# Fitting an antibody to a Desulfovibrionaceae amino acid-binding protein

Our surface is a short loop carrying two prolines, a second loop beside it, and the flanking helices. It belongs to an amino acid-binding protein from Desulfovibrionaceae, and an antibody Fv covers it.

Here is the target: MLSELTRIVHNIVLDNPVPAKALAKEIGKPYSTLLREINPYDTGAKLGVETLLQIMKCTGNIRPLEYMAEQMGCRLERDAKPMRASRMRENVFAEMRD

And here is the starting antibody: VH: EVQLQESGPSLVKPSQTLSLTCSVTGDSVSRYSWSWIRKFPGNKLEYMGYILRNGGTYYHPSLKSRISITRDTSKNQYYLQLNSVTTEDTATYYCASGNLEVWGAGTTVTVSS VL: DIVLTQSPATLSVTPGDSVSLSCRASQSIEDLLHWYQQKSHESPRLLIKYANQLLSGIPSRFSGSGSGTDFTLSINSVETEDFGMYFCQQGFDEPQTFGGGTKLEIK

Backbone model:
């Protein structure tokens, strides 16, 4: 079975305008290693989640993330300025003690 | 099917700003990365720069002080701006997809007094 | 900057001939070498990416080979629509660069 997610990542790496040397430097892996990890036919090399994130950042292409959201029945919404709002008021009970 | 078409002036005077538009049809300009390439008299091609899906840009070092690539998703267009042109900027300008598989027809710009 | 040197500058042939066009890089670019065709009054057309991967819709008489610094575009049995300019381009390092081109013309 070929992974559709891995195929999508492979295509965005091959289709992006960022030169191979720059991409490899930003990811911290040799380009040949990257190609093996994104090869949908290579069952021995695995694409790590952190490498996937770096690929999306370096290429500016979040198609893999869009695919994952589609598989989960979700839609993505882009933030204008990504802030660490996930820790918003998780201390609500601490405030109540004041 | 994605199609690209350049538009803009065919004649620009030295020291002025060259502004070109690439109109994208068949899909959203926001789904892809986009490039500008130019071909000088004598068949020399130069990769001028690109804009990524997230808006990040890259510019050829020799152009970096005078070039800007931007886009407008509401008009489904992306743009080239080249400031302070000289006769050395006379060329045919092409817009193209970031993977260089889809090209516009090209527009010839002459820089002359 | 990585320099791509194409040879010959001009190649005069008769339809039906088989030809090879050379692109040589000033340093290793692995397989990040792409080939384009440009006919008179047309935009460039990508033929081959990554040295040897033929794009969909390109006739099978076109093929590419090489890696590192020496690359070849081959046309088996040239047809009349094949005449024009051929450029190589590297996507390995910034700035991306093109070769000076080879003109394929009718003898």

Every structure and binding effect we discuss is predicted by computation, not measured. Antibody residues carry H: or L: for the heavy or light chain, target residues have no prefix, and numbering is sequential along each chain. Each candidate is made from, and compared with, the best design so far, which we call the reference.

## H:L52H

We begin in CDR-H2, where histidine replaces a leucine resting against P17, V18 and T59. The candidate is a far poorer predicted binder, with no reliable pose. A polar ring probably suits this largely nonpolar patch badly.

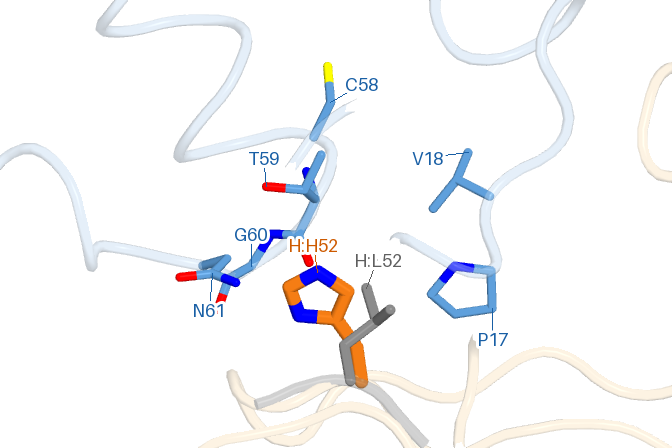
H:L52H is overlaid on the earlier pose near P17, V18 and T59, with the old side chain gray, the new one orange and target residues blue. These views use one predicted model apiece and draw its polar contacts as dashes; the text goes by what most predictions agree on, which may be fewer bonds.

## H:N54Y

H:N54 lies against G60, their backbones joined by a hydrogen bond. With tyrosine here, we get a much poorer predicted binder. It cannot be placed with confidence, perhaps because this turn cannot accommodate a large ring.

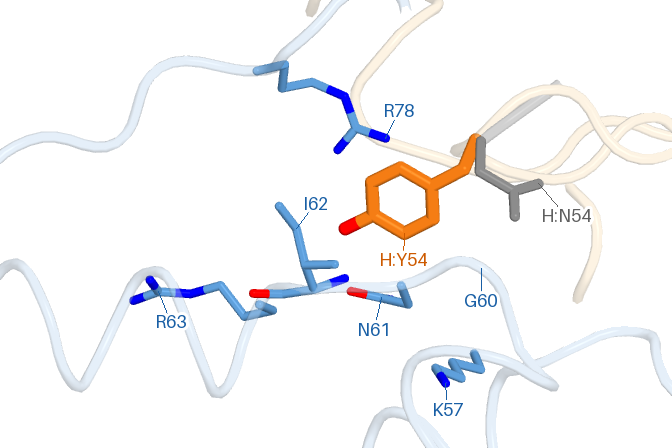
H:N54Y is overlaid on the earlier pose near K57, G60 and N61.

## H:R53Q

Glutamine replaces an arginine that hydrogen-bonds to N61 and forms a salt bridge with E66. This is a better predicted binder, and it becomes the reference. Glutamine still leans on N61 but makes neither polar interaction, so the contacts do not explain the gain.

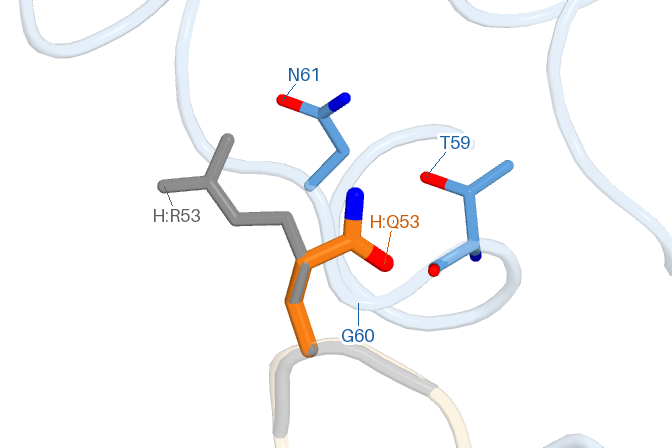
H:R53Q appears beside G60 and N61, with the old binder overlaid on the new pose.

## H:T57L

H:T57, which has no lasting target contact, becomes leucine. Predicted binding is about the same, and the reference stays. The leucine only grazes R89 and N91, apparently too lightly to matter.

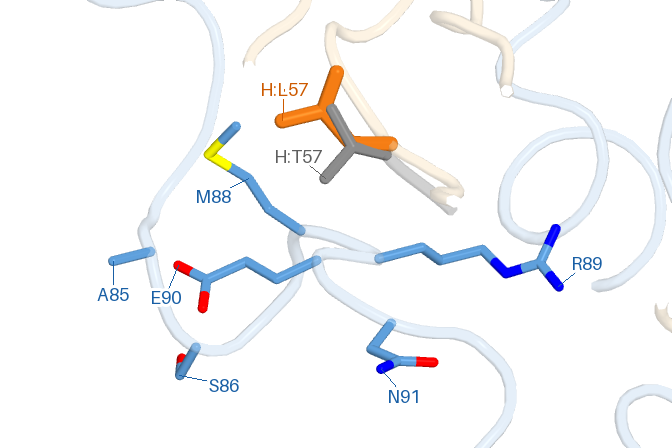
H:T57L is shown near R89 and N91.

## H:E101A, L:D31A, L:L32N and L:G91T

H:E101 sits near the like-charged D15, and L:D31 makes no steady contact; both become alanine. L:L32, against A20 and Y31, becomes asparagine, while L:G91, backbone-bonded to A20, becomes threonine. Together they make a better predicted binder, and all four carry forward.

The pose shifts, L:T91 keeps the backbone bond, L:N32 only brushes A20 and Y31, and neither alanine engages the target. Relief of repulsion near D15 is plausible, but we cannot credit any one mutation.

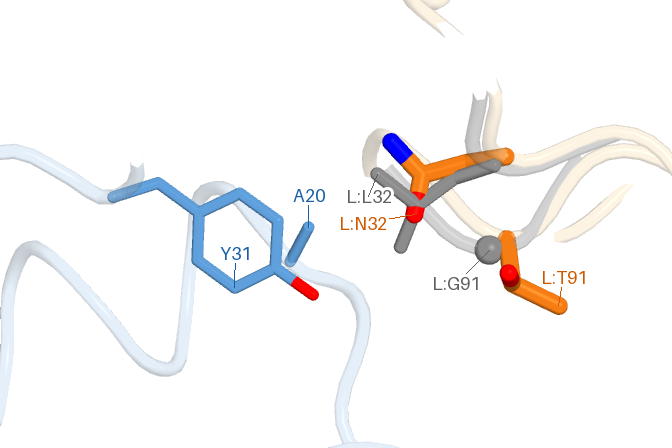
L:L32N and L:G91T are shown with A20 and Y31.

## L:E94P

In CDR-L3, proline replaces a glutamate lying against P19. The result is a far poorer predicted binder. Proline still touches P19, and in the shifted pose L:E30 hydrogen-bonds to Y31, but L:T91 and L:F92 lose their backbone bonds to the A20–K21 segment. Proline's rigidity may distort the loop.

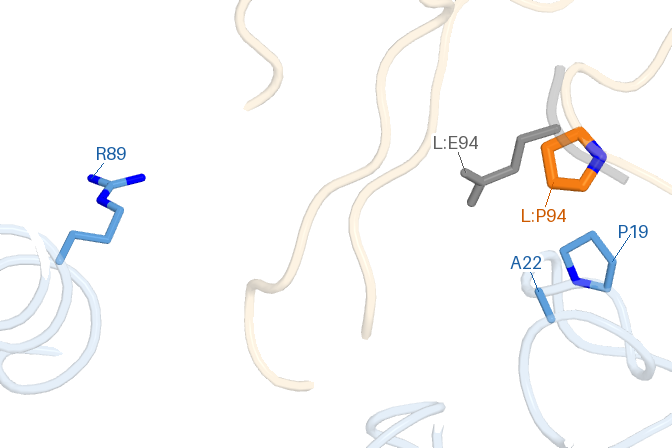
L:E94P is shown beside P19 and A22.

## H:S33G

In CDR-H1, H:S33 rests on P17. Trimming it to glycine gives a poorer predicted binder. The contact disappears and the pose moves, suggesting that a side chain here helps seat P17.

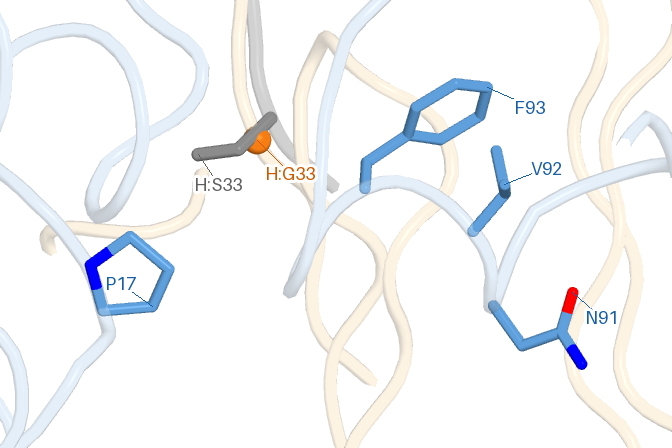
H:S33G is shown with P17 and N91.

## H:S33A, H:L52N, H:G56R and L:N32L

Before these mutations, H:S33 touches P17, H:L52 covers P17 and V18, H:G56 grazes R89, and L:N32 brushes A20 and Y31. The combination is a much poorer predicted binder.

In a shifted pose, H:A33 keeps P17, H:R56 forms a salt bridge with E26, and L:L32 meets Y31. H:N52 merely skims P17, V18, C58 and T59. Lost nonpolar packing could be responsible, though no mutation is isolated here.

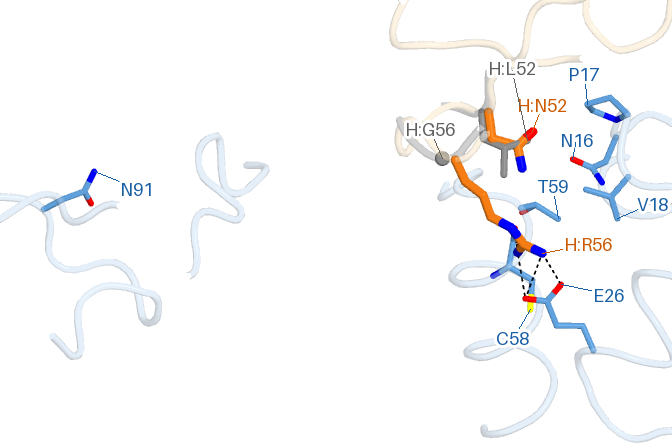
H:L52N and H:G56R are shown with P17, V18, E26 and T59.

## H:S33A

Now alanine alone replaces the serine against P17. This candidate is neither a better nor a poorer predicted binder, so we keep serine. The pose shifts but the contact survives, which suggests the hydroxyl is dispensable.

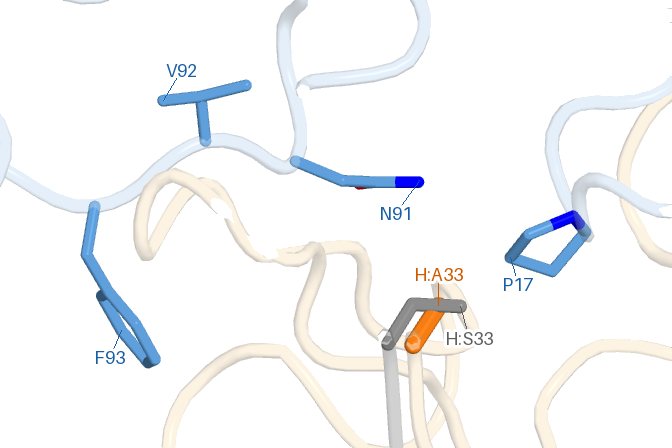
H:S33A is shown near P17 and N91.

## H:Y50R

Arginine takes the place of a CDR-H2 tyrosine lying across P17 and V18. We get a far poorer predicted binder with no dependable pose. Aromatic rings stack well on proline, and a flexible, charged side chain is probably a poor substitute.

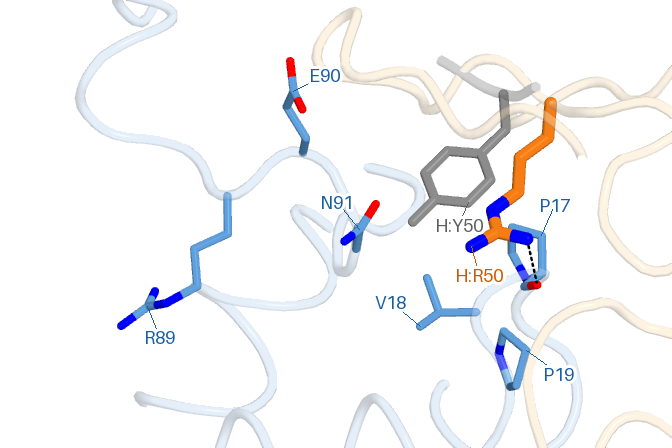
H:Y50R is shown with P17, V18 and P19.

## H:S33Y, H:L52I, H:Q53Y and H:G98S

Three of these positions surround P17: H:S33 touches it, H:L52 covers it along with V18, and H:G98 just reaches it. H:Q53 leans on N61. Mutating all four yields a much poorer predicted binder. No convincing pose emerges, so crowding around P17 is only a guess.

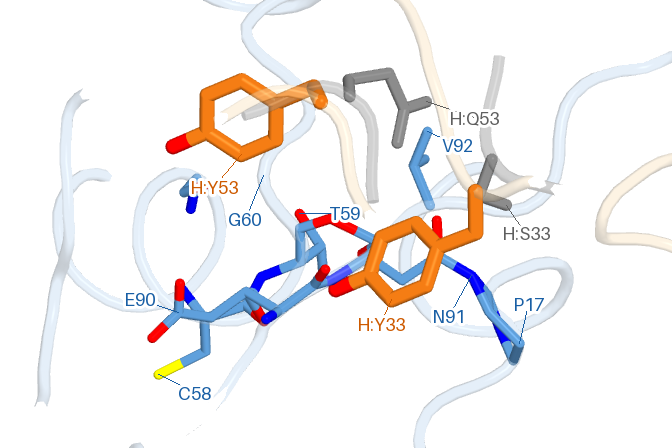
H:S33Y and H:Q53Y are overlaid on the earlier pose near P17, T59 and G60.

## H:R31L, H:A101L, L:F92I and L:D93P

In the reference, H:R31 grazes E66 and H:A101 has no steady partner. L:F92 bonds to the backbone of A20 and K21, and L:D93 pairs with the charge of K21. As a predicted binder, the candidate is far poorer, and its pose is uncertain. Removing that acid and stiffening CDR-L3 might both contribute, but the effects are entangled.

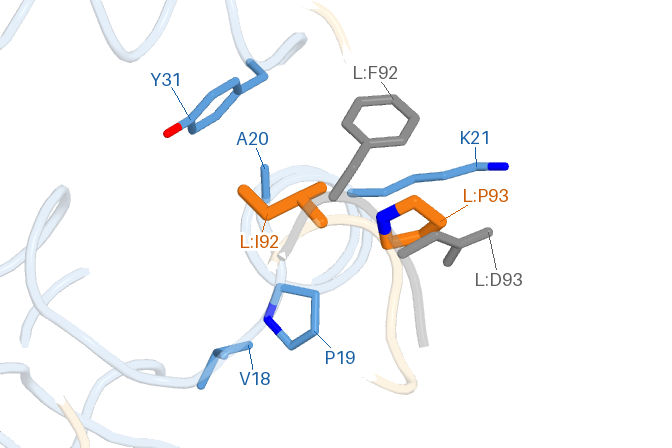
L:F92I and L:D93P are overlaid on the earlier pose near A20 and K21.

## H:S33F

Here the serine against P17 becomes phenylalanine, giving a far poorer predicted binder. The ring lands on N16 and T59 instead, and the antibody shifts, with L:F92 gaining contact with Y31 but losing its backbone bond to A20. The space beside P17 seems too small for a ring.

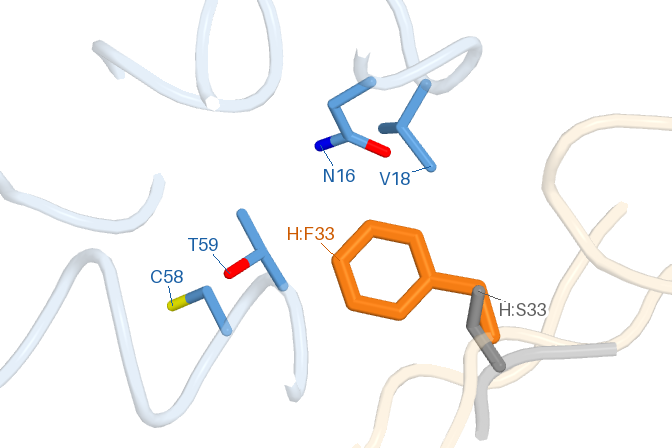
H:S33F appears near N16 and T59, with the old binder overlaid on the new pose.

## H:L52F, H:G56T, H:Y58P and H:N99P

H:L52 covers P17 and V18, H:G56 skims R89, H:Y58 makes no lasting contact, and H:N99 in CDR-H3 rests on D15. Replacing them produces a much poorer predicted binder that cannot be reliably positioned. The prolines may bend their loops, or phenylalanine may crowd the patch; we cannot tell which.

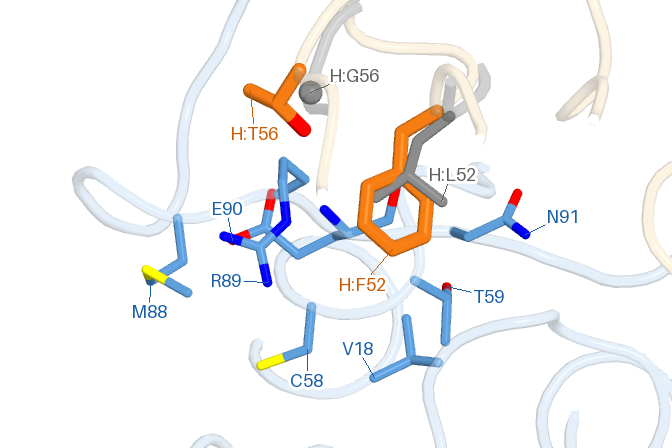
H:L52F and H:G56T are overlaid on the earlier pose near V18, T59 and R89.

## H:G56R

The glycine that skims R89 now becomes arginine, with nothing else changed. This makes a better predicted binder and our new reference. The pose adjusts, and arginine forms a salt bridge with E26 and a hydrogen bond to the C58 backbone. Its reach and positive charge probably explain the gain, which the accompanying mutations apparently masked earlier.

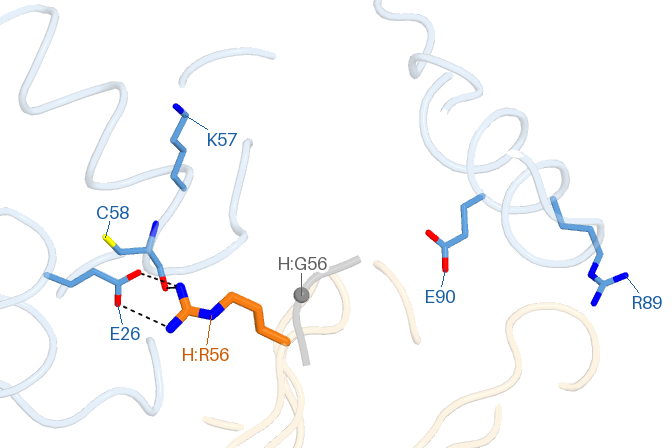
H:G56R is shown with E26 and C58.

## H:S33T

Threonine adds a methyl group to the serine touching P17. The candidate is a poorer predicted binder. The contact persists and so offers no explanation, though a branched side chain may fit awkwardly here.

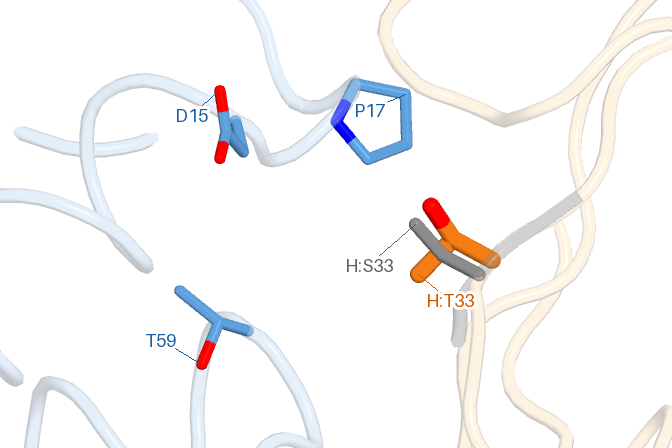
H:S33T is shown with D15, P17 and T59.

## H:S28L, H:A101S, L:E94L and L:Q96H

Neither heavy-chain position holds the target. L:E94 touches P19 and A22, while L:Q96 touches P19 and hydrogen-bonds to the P17 backbone. The mutations leave us with a comparable predicted binder, and none is kept.

L:L94 retains P19, L:H96 retains the hydrogen bond, and the heavy-chain pair stays unengaged. As the pose shifts, L:E30 bonds to Y31 and the backbone bonds to A20 and K21 vanish. Those also vanish with L:E94P, so their loss alone is unlikely to explain that result.

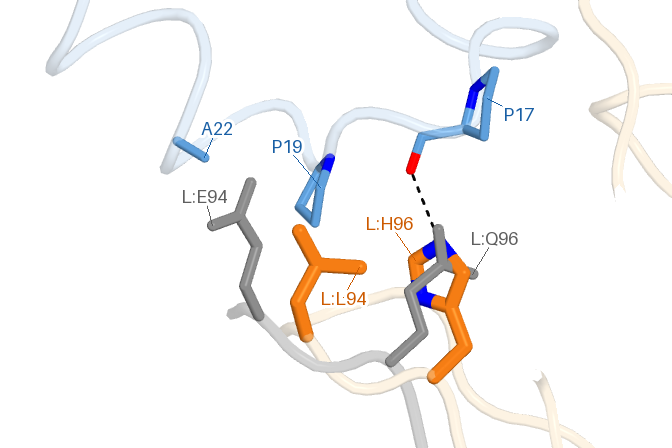
L:Q96H and L:E94L are shown with P17, P19 and A22.

## H:R31G, H:S35R, H:Y50F and H:R56T

H:R31 now rests on R97, H:S35 grazes P17, H:Y50 covers P17 and V18, and H:R56 holds E26 and C58. This set of mutations gives a far poorer predicted binder, without a trustworthy pose. Losing the E26 salt bridge and putting a bulky charge near P17 are both possible causes.

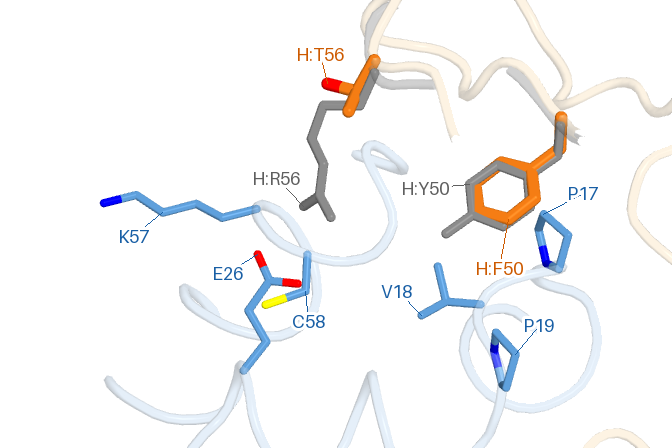
H:Y50F and H:R56T are overlaid on the earlier pose near P17, V18, E26 and C58.

## The resulting design and what the target wants

The best design carries H:R53Q, H:G56R, H:E101A, L:D31A, L:L32N and L:G91T. It is a far better predicted binder than the start, and its interface is modelled with confidence.

Here is its sequence: VH: EVQLQESGPSLVKPSQTLSLTCSVTGDSVSRYSWSWIRKFPGNKLEYMGYILQNGRTYYHPSLKSRISITRDTSKNQYYLQLNSVTTEDTATYYCASGNLAVWGAGTTVTVSS VL: DIVLTQSPATLSVTPGDSVSLSCRASQSIEANLHWYQQKSHESPRLLIKYANQLLSGIPSRFSGSGSGTDFTLSINSVETEDFGMYFCQQTFDEPQTFGGGTKLEIK

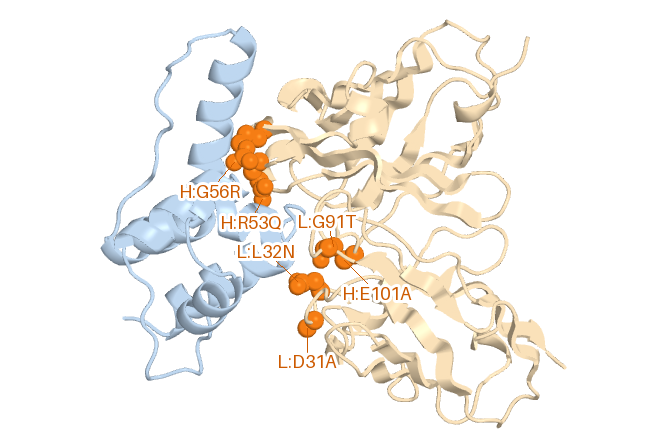
The whole final complex shows the target in pale blue, the binder in pale orange and the mutated side chains as orange spheres.

So what should we take away? The predictions favor a snug, largely nonpolar seat for P17 and V18, built from an aromatic H:Y50, an aliphatic H:L52 and a small residue at H:33. Serine or alanine serves there, while glycine seems too little and threonine too much.

Around that seat, they favor polar partners: glutamine over arginine at H:53, and arginine at H:56 reaching E26. The final model also pairs L:D93 with K21, and the framework residues L:K49 and H:R71 with D15 and E90, respectively. A neutral H:101 suits the nearby D15, although its benefit is never isolated. L:Y50 and CDR-L3 hydrogen-bond to the target's backbone, with some rearrangement of CDR-L3 tolerated.

The predictions argue against bulky rings at H:33 or H:54, histidine at H:52, arginine at H:50 and proline at L:94. They favor preserving the close fit around P17 and matching the charges at its rim.